Tuning a nanobody against a gammaproteobacterial aminopeptidase

A glutamate on one of the target's helices is the landmark of this site, with three side chains of the starting nanobody hydrogen bonded to its carboxylate. The target is an aminopeptidase from Gammaproteobacteria, possibly just one domain of it. All structures and effects on binding here are presumably reasonable guesses from computation, and none has been measured.

Target sequence: MRKDKQKVIGEPMSDEQVAAFLNARPYADESVEQHILTRAYRGLRIEDFERFLVMFKAEGYDLNATDREGKTFLDTVRQHSRGEEYVAALEAAGAR

Starting nanobody: EVQLVESGGGLVQAGGSLRLSCVASGIKLGGSINAWYRQPPGNERDWVATISRSNTYYADSVKGRFTVSRDNAKNTLYLQMNSLEPEDTATYYCWDLRDDIWGQGTLVTVSS

Predicted complex (target, then binder):
């Protein structure tokens, strides 16, 4: 069963609040990129997510890093209902 | 060959305006996320503005003064800079996120 993207409700975040998602760190040996991307995807509305993607790449993170099953983050998001805007944003930022 | 080439920089008095252009060849800008960054002399490269298919975003320091736009037919990204201040002095770079390509930069100097 696919997990759906849940709607994020709230006021627009500041640049500092969006950038704080880059500080998320996994507990174990999971990919730092996958962890950061997952938290941002779940926590940010689309407008803030597009700003996050610029920051993510500017820090040098690999948008195409794979999870423990060998899937890119884009692969995961493509399986979600209501994820179409996020798929488009990821593709526009160079996700594969 | 794939490249981004910025132009339009120069010397301008405070309060003046400049329009920067970034012409892409070998790739299409439409469908990508594009950004303008700037590097003040002796400082780190700072984000200025971003354009996606549906949205534009601005650093707080430039909101209301700068406008990013894109002409897909000319494959060109623009930055209109109004009400320029000496603090806007920097080398300005364009960035295509999808293809991860940076331009070489164009220098903007704002005199008091």
């Amino acid at each position: 069963m696919r997990k759906d993207k849940q709607k994020v409700i709230g006021e627009p975040m500041s640049d500092e609040q969006v950038a704080a998602f880059l500080n998320a760190r996994p507990y174990a040996d999971e990919s730092v990129e996958q962890h950061i991307l997952t938290r941002a995807y779940r926590g940010l509305r689309i407008e803030d997510f597009e700003r996050f993607l610029v920051m993510f790449k500017a820090e040098g993170y690999d948008l195409n890093a794979t999870d423990r099953e060998g899937k890119t983050f884009l692969d995961t998001v493509r399986q979600h209902s209501r994820g179409e805007e996020y798929v488009a944003a990821l593709e526009a930022a160079g996700a594969r | 060959e794939v490249q981004l080439v910025e132009s339009g920089g120069g010397l301008v008095q405070a309060g003046g305006s400049l329009r920067l252009s970034c012409v892409a060849s070998g790739i299409k800008l439409g469908g990508s996320i594009n950004a303008w960054y700037r590097q003040p002399p002796g400082n780190e490269r700072d984000w200025v503005a971003t354009i996606s298919r549906s949205n534009t975003y601005y650093a707080d320091s430039v909101k209301g003064r700068f406008t990013v736009s894109r002409d897909n037919a000319k494959n060109t990204l623009y930055l209109q800079m109004n009400s320029l201040e000496p603090e806007d002095t920097a080398t300005y770079y364009c960035w295509d996120l999808r293809d991860d390509i940076w331009g070489q930069g164009t220098l903007v100097t704002v005199s008091s």

Numbering is sequential along each chain and follows no antibody scheme. The glutamate is the target's E50, and its binder partners are S52, N55 and Y57 in CDR2. Nearby, the binder's Y37, W95 and L97 cover the target's V54, K57 and A58, while I33 and R98 make backbone hydrogen bonds with the target's A92. Every substitution is in the binder, and each candidate is built on and compared with the best design so far, the incumbent.

We begin with R53L+R98Q. R53 in CDR2 only grazes the target's A88, while R98 in CDR3 lies against the target's A92 and G94. The prediction reads: probably a worse binder. No reliable pose emerges, so there are no new contacts to inspect. Glutamine could in principle keep the backbone bond, but it is shorter and uncharged, and the leucine may matter too. The starting design stays.

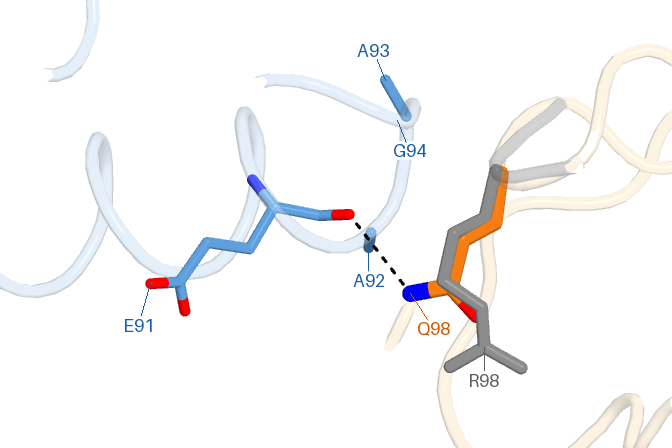
R98Q near the target's E91, A92, A93 and G94, with the old side chain gray, the new one orange and target residues blue. Here and below, any dashes link polar atoms that lie close in one sampled model; the text goes by what most predictions agree on, which may be fewer bonds.

Y57H changes the tyrosine that rests on the target's E47, E50 and R51 and hydrogen bonds to E50. Evaluated for its predicted effect on binding, it comes out favorable and becomes the incumbent. H57 packs only on E47 in this model, and the binder's S32 loses its hydrogen bond to the backbone of the target's A92. A smaller polar ring may sit more comfortably among these charged residues, although the contacts alone don't account for the gain.

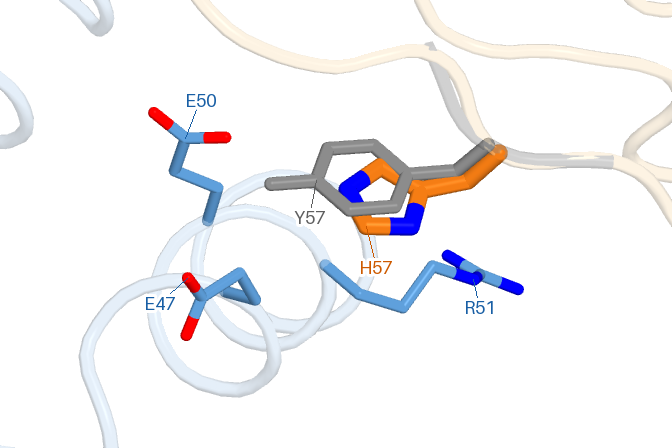
Y57H beside the target's E47, E50 and R51.

I33R+R98I alters both residues that bond to the backbone of the target's A92. I33 in CDR1 also packs on the target's E50 and A92, and R98 on A92 and G94. The modelled interface is likely far worse than the incumbent's, and the binder finds no convincing placement. A long, charged arginine may fit poorly in the isoleucine's space, but the two substitutions can't be separated.

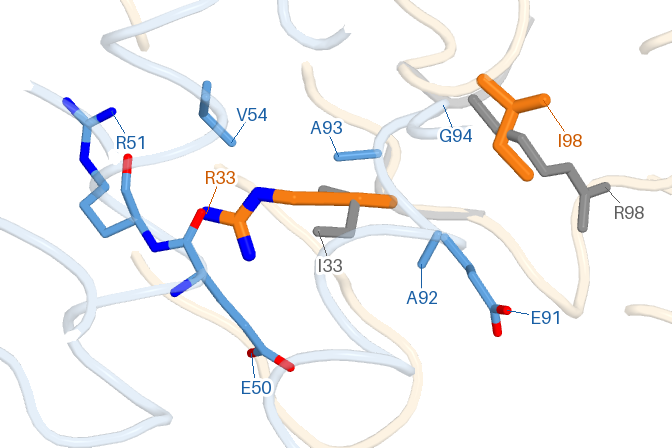
I33R+R98I laid onto the earlier pose, near the target's E50, V54, A92 and G94.

S52K replaces a serine that hydrogen bonds to the target's E50. The forecast: probably a much worse binder. The model offers no dependable pose. Lysine next to glutamate looks attractive on paper, but my inference is that this position needs a short donor, and that lysine reaches too far to stand in for the hydroxyl.

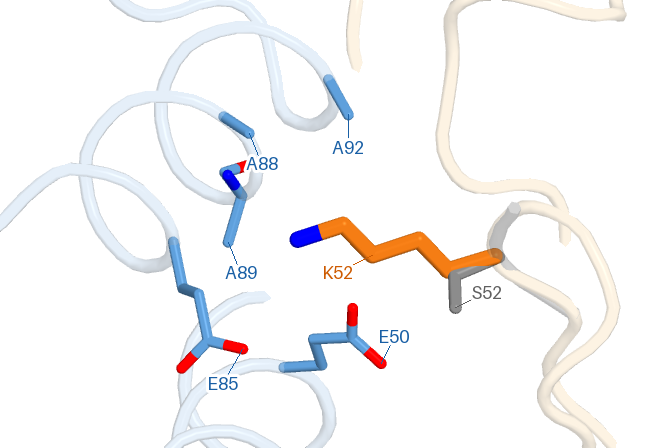
S52K laid onto the earlier pose, with the target's E50, E85, A89 and A92.

S32T adds a methyl to a CDR1 serine that now only brushes the target's A92. The computed call on binding is strongly unfavorable. T32 actually gains a hydrogen bond to the backbone of A92, so the contacts don't explain the result. Perhaps branching disturbs the loop next to the binder's I33.

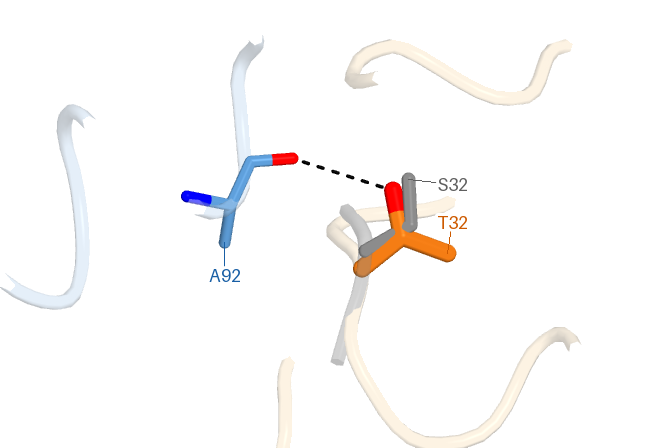
S32T next to the target's A92.

I33Y puts an aromatic ring in place of the isoleucine that packs on the target's E50 and A92 and shares a backbone bond with A92. This interface is predicted to fall far below the incumbent's. No trustworthy complex forms. As with arginine, the side chain may be the wrong shape for the space between the two target helices.

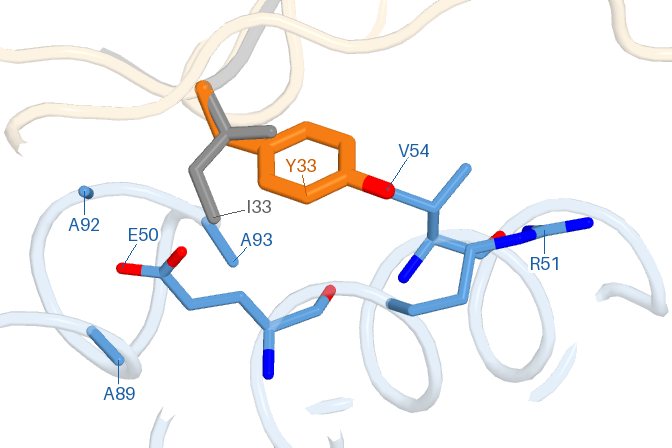
I33Y laid onto the earlier pose, among the target's E50, V54, A89, A92 and A93.

H57F swaps out the histidine lying against the target's E47. By prediction, it is probably a much worse binder, and its position on the target is unresolved. Tyrosine and histidine both give a pose, and both carry a hydrogen bonding group that phenylalanine lacks. That suggests a ring beside these glutamates needs some polarity.

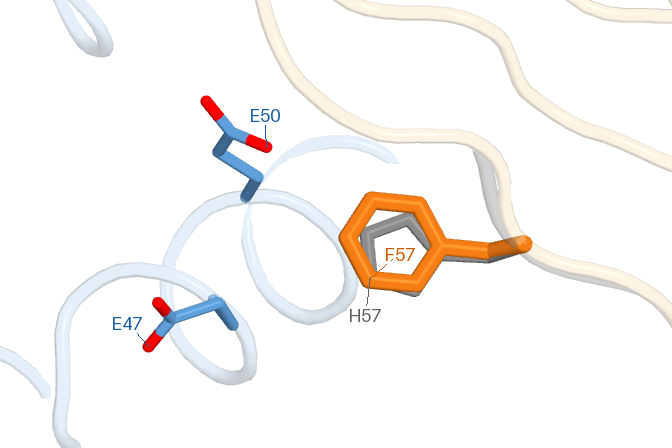
H57F laid onto the earlier pose, beside the target's E47 and E50.

G30S+R53D changes one residue in CDR1 and one in CDR2, neither in steady contact with the target. The predicted effect on binding is favorable, so the incumbent now carries G30S+R53D+Y57H. The new residues make no steady contact either. Elsewhere, the binder's Y37 picks up the target's A58 and H57 picks up the target's R51, while R98 stops packing on A92. The benefit is presumably indirect, through loop shape or overall charge, and I can't assign it to either substitution.

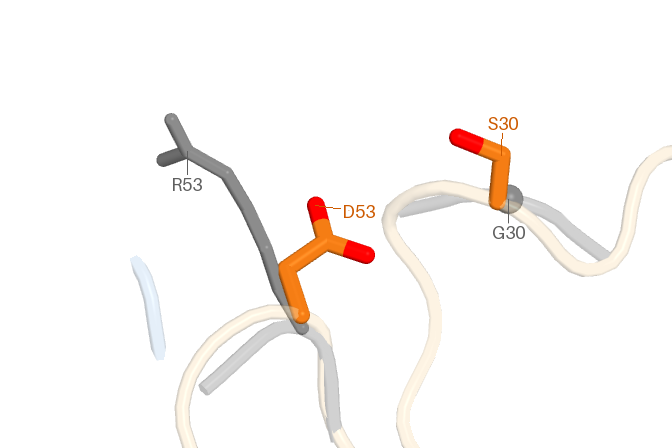
G30S+R53D, with no target residue close enough to be drawn.

S52E puts an acid where the serine donates a hydrogen bond to the target's E50. The interface is expected to be far poorer than the incumbent's. The nanobody adopts a different pose, with E52 hydrogen bonded to the target's N23. Repulsion from E50 is plausible, though the lysine result suggests that length and the lost hydroxyl matter whatever the charge.

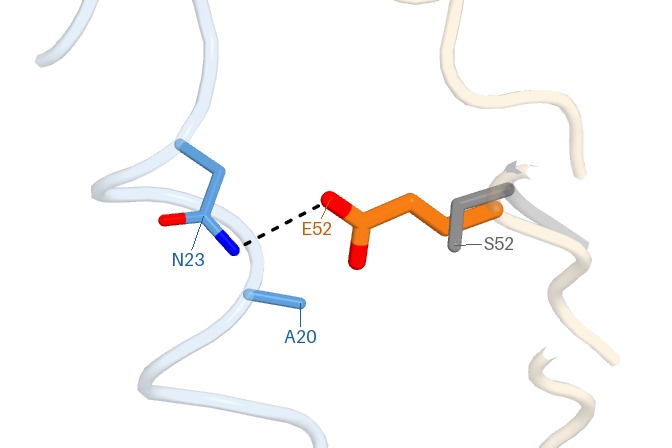
S52E with the old binder laid onto the new pose, near the target's A20 and N23.

S54N+H57N changes two CDR2 residues. S54 hardly touches the target's E50, whereas H57, in the current incumbent, packs on the target's E47 and R51 and hydrogen bonds to both E50 and the backbone of E47. The predicted verdict: probably a much worse binder. There is no credible pose. Asparagine keeps polarity but gives up the ring, which may be the problem, though S54N could also contribute.

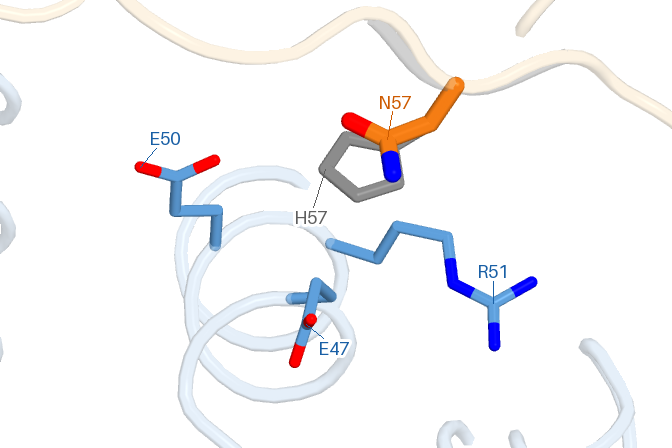
H57N laid onto the earlier pose, with the target's E47, E50 and R51.

L97A trims a CDR3 leucine that packs on the target's V54, K57 and A93 and bonds to K57 through its own backbone. For binding, the computed call is strongly unfavorable. A97 keeps the hydrogen bond and the A93 contact but no longer packs on V54 or K57. The binder's Y37 also loses the target's V54 and A58, and its W47 loses the target's D15. The leucine's nonpolar bulk apparently helps seat the neighboring framework as well as filling its own spot.

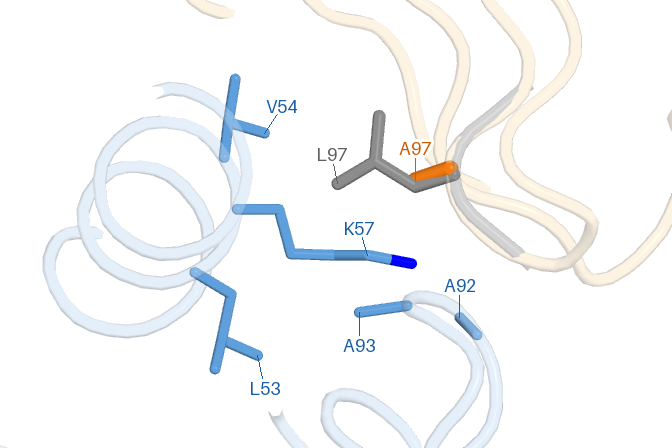
L97A with the target's L53, V54, K57, A92 and A93.

G31W+S52Y brings in two large rings, replacing a glycine that skims the target's A92 and the serine bonded to the target's E50. The modelled interface is likely far inferior to the incumbent's, with no settled pose. Either ring could cause crowding. Tyrosine does have a hydroxyl, but holds it much farther from the backbone than serine does.

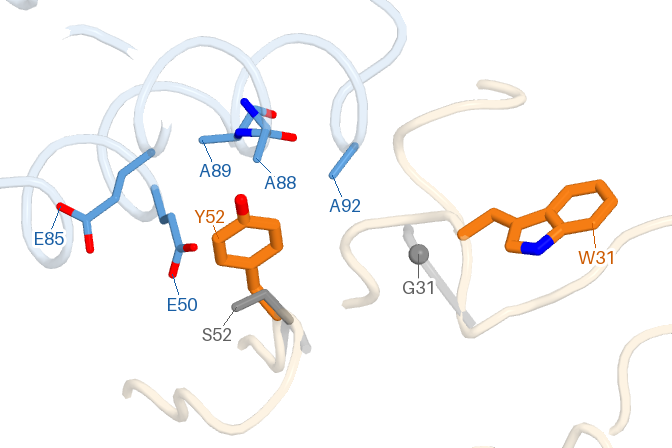
G31W+S52Y laid onto the earlier pose, near the target's E50, E85, A88, A89 and A92.

I33L exchanges isoleucine for its isomer, at a position that now packs on the target's A92 and A93 and retains the backbone bond to A92. The prediction: probably a much worse binder. The model can't place it with any assurance. Size and hydrophobicity barely change, so I suspect that isoleucine's branch next to the backbone supplies a particular fit or steadies the chain. Leucine, tyrosine and arginine all lack that branch.

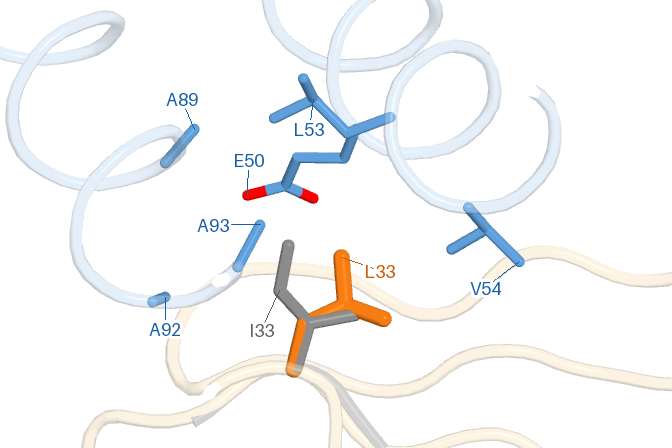
I33L laid onto the earlier pose, among the target's E50, L53, V54, A92 and A93.

G31D+T50F replaces the glycine at the edge of the target's A92 and a CDR2 threonine that rests on the target's V54. Its predicted effect on binding is heavily unfavorable. The pose shifts, with D31 forming a salt bridge to the target's R25 and F50 packing on the target's M13, Q17 and A20. Meanwhile the binder's I33, Y37 and W47 lose the target's A93, V54 and D15, respectively. The new contacts seem a poor trade for the original fit, and either substitution could drive the move.

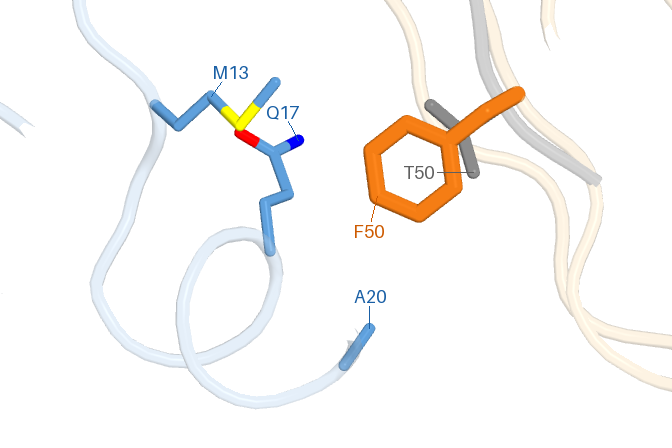
T50F with the old binder laid onto the new pose, near the target's M13, Q17 and A20.

S30G+H57Y restores two starting residues. S30 has no steady contact, and H57 engages the target's E47, E50 and R51. The computed interface is likely far worse than the incumbent's. G30 has no steady contact either, while Y57 makes the same kinds of hydrogen bond as histidine and adds packing on E50, so the contacts don't explain the drop. It agrees with the earlier preference for histidine, but losing S30 may count too. It also shows that R53D alone doesn't reproduce the incumbent's advantage.

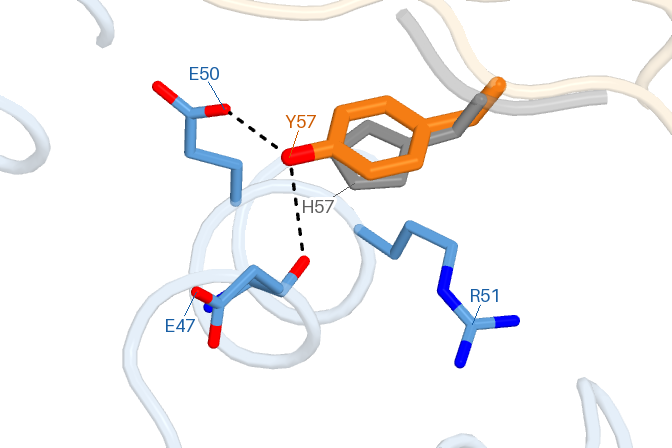
H57Y beside the target's E47, E50 and R51.

S32R+L97F enlarges both the serine just touching the target's A92 and the leucine packed on the target's V54, K57 and A93. The forecast: probably a much worse binder. No clear binding arrangement emerges. Phenylalanine might overfill the leucine's place, but position 32 is sensitive even to threonine, so the arginine could be enough by itself.

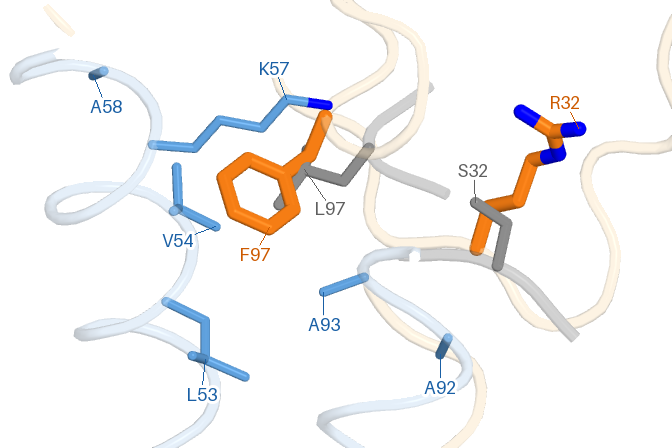
S32R+L97F with the target's L53, V54, K57, A58, A92 and A93.

S32D introduces a charge at that same serine, which has only a glancing contact with the target's A92. The predicted call on binding is strongly unfavorable, and the pose is undetermined. A carboxylate would be a poor neighbor for backbone carbonyls at the end of a helix. Taken with threonine, though, the broader inference is that this spot accepts little beyond serine.

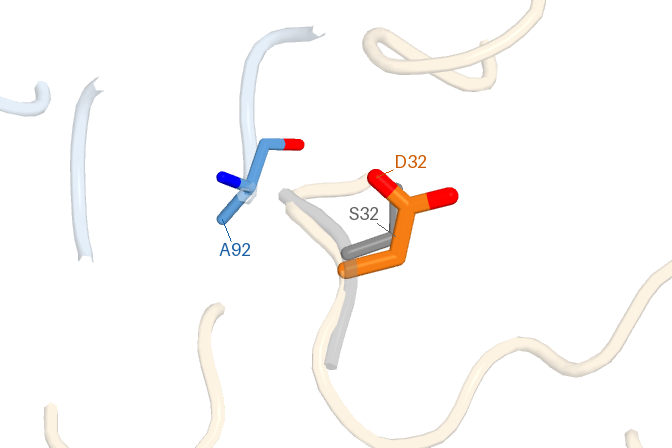
S32D laid onto the earlier pose, next to the target's A92.

I33P+R98G changes the two residues with backbone bonds to the target's A92. I33 also packs on the target's A92 and A93, and R98 on G94. The interface is expected to be far worse than the incumbent's, and no reliable complex appears. Proline has no backbone NH to donate and glycine makes a loop more flexible, so either could undo the pairing.

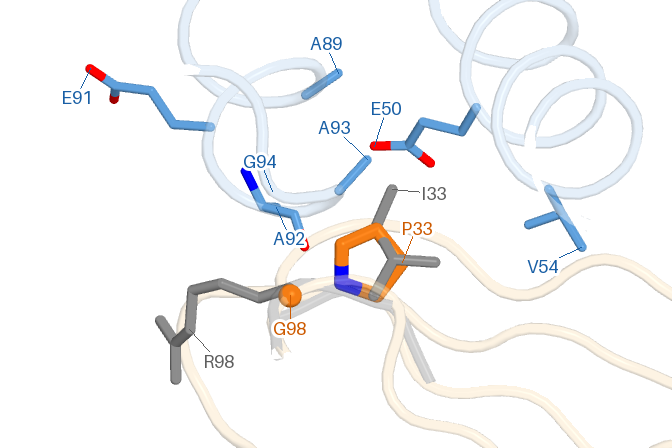
I33P+R98G laid onto the earlier pose, near the target's E50, V54, A92, A93 and G94.

The best design overall is G30S+R53D+Y57H. It is predicted to be far better than the start, with moderate confidence in the modelled interface.

Final nanobody: EVQLVESGGGLVQAGGSLRLSCVASGIKLSGSINAWYRQPPGNERDWVATISDSNTHYADSVKGRFTVSRDNAKNTLYLQMNSLEPEDTATYYCWDLRDDIWGQGTLVTVSS

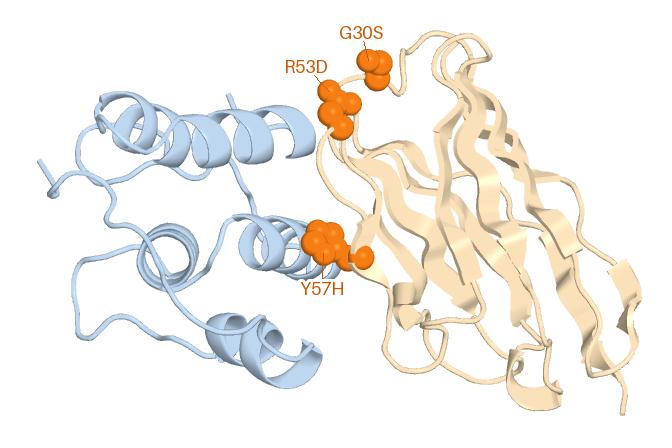
The whole final complex, with the target pale blue, the binder pale orange and the side chains that differ from the start as orange spheres.

For this target, the predictions favor a compact set of hydrogen bond donors around its E50: serine at binder position 52, asparagine at 55 (never varied) and a polar ring at 57, with histidine preferred. The patch formed by the target's V54, K57 and A58 appears to want leucine at binder position 97, supported by Y37, T50 and W95. Against the target's A92, the predictions favor serine at 32, isoleucine specifically at 33, and intact backbone bonds from 33 and 98. Arginine is the cautious choice at 98, although it was only ever changed alongside something else. Away from the contacts, S30 and D53 are favored as a pair.

The models argue against long side chains of either charge at binder position 52, a purely nonpolar ring at 57, shrinking L97, and even conservative swaps at 32 and 33. They also give little reason to trust an added hydrogen bond or salt bridge on its own, especially when it comes with a change of pose.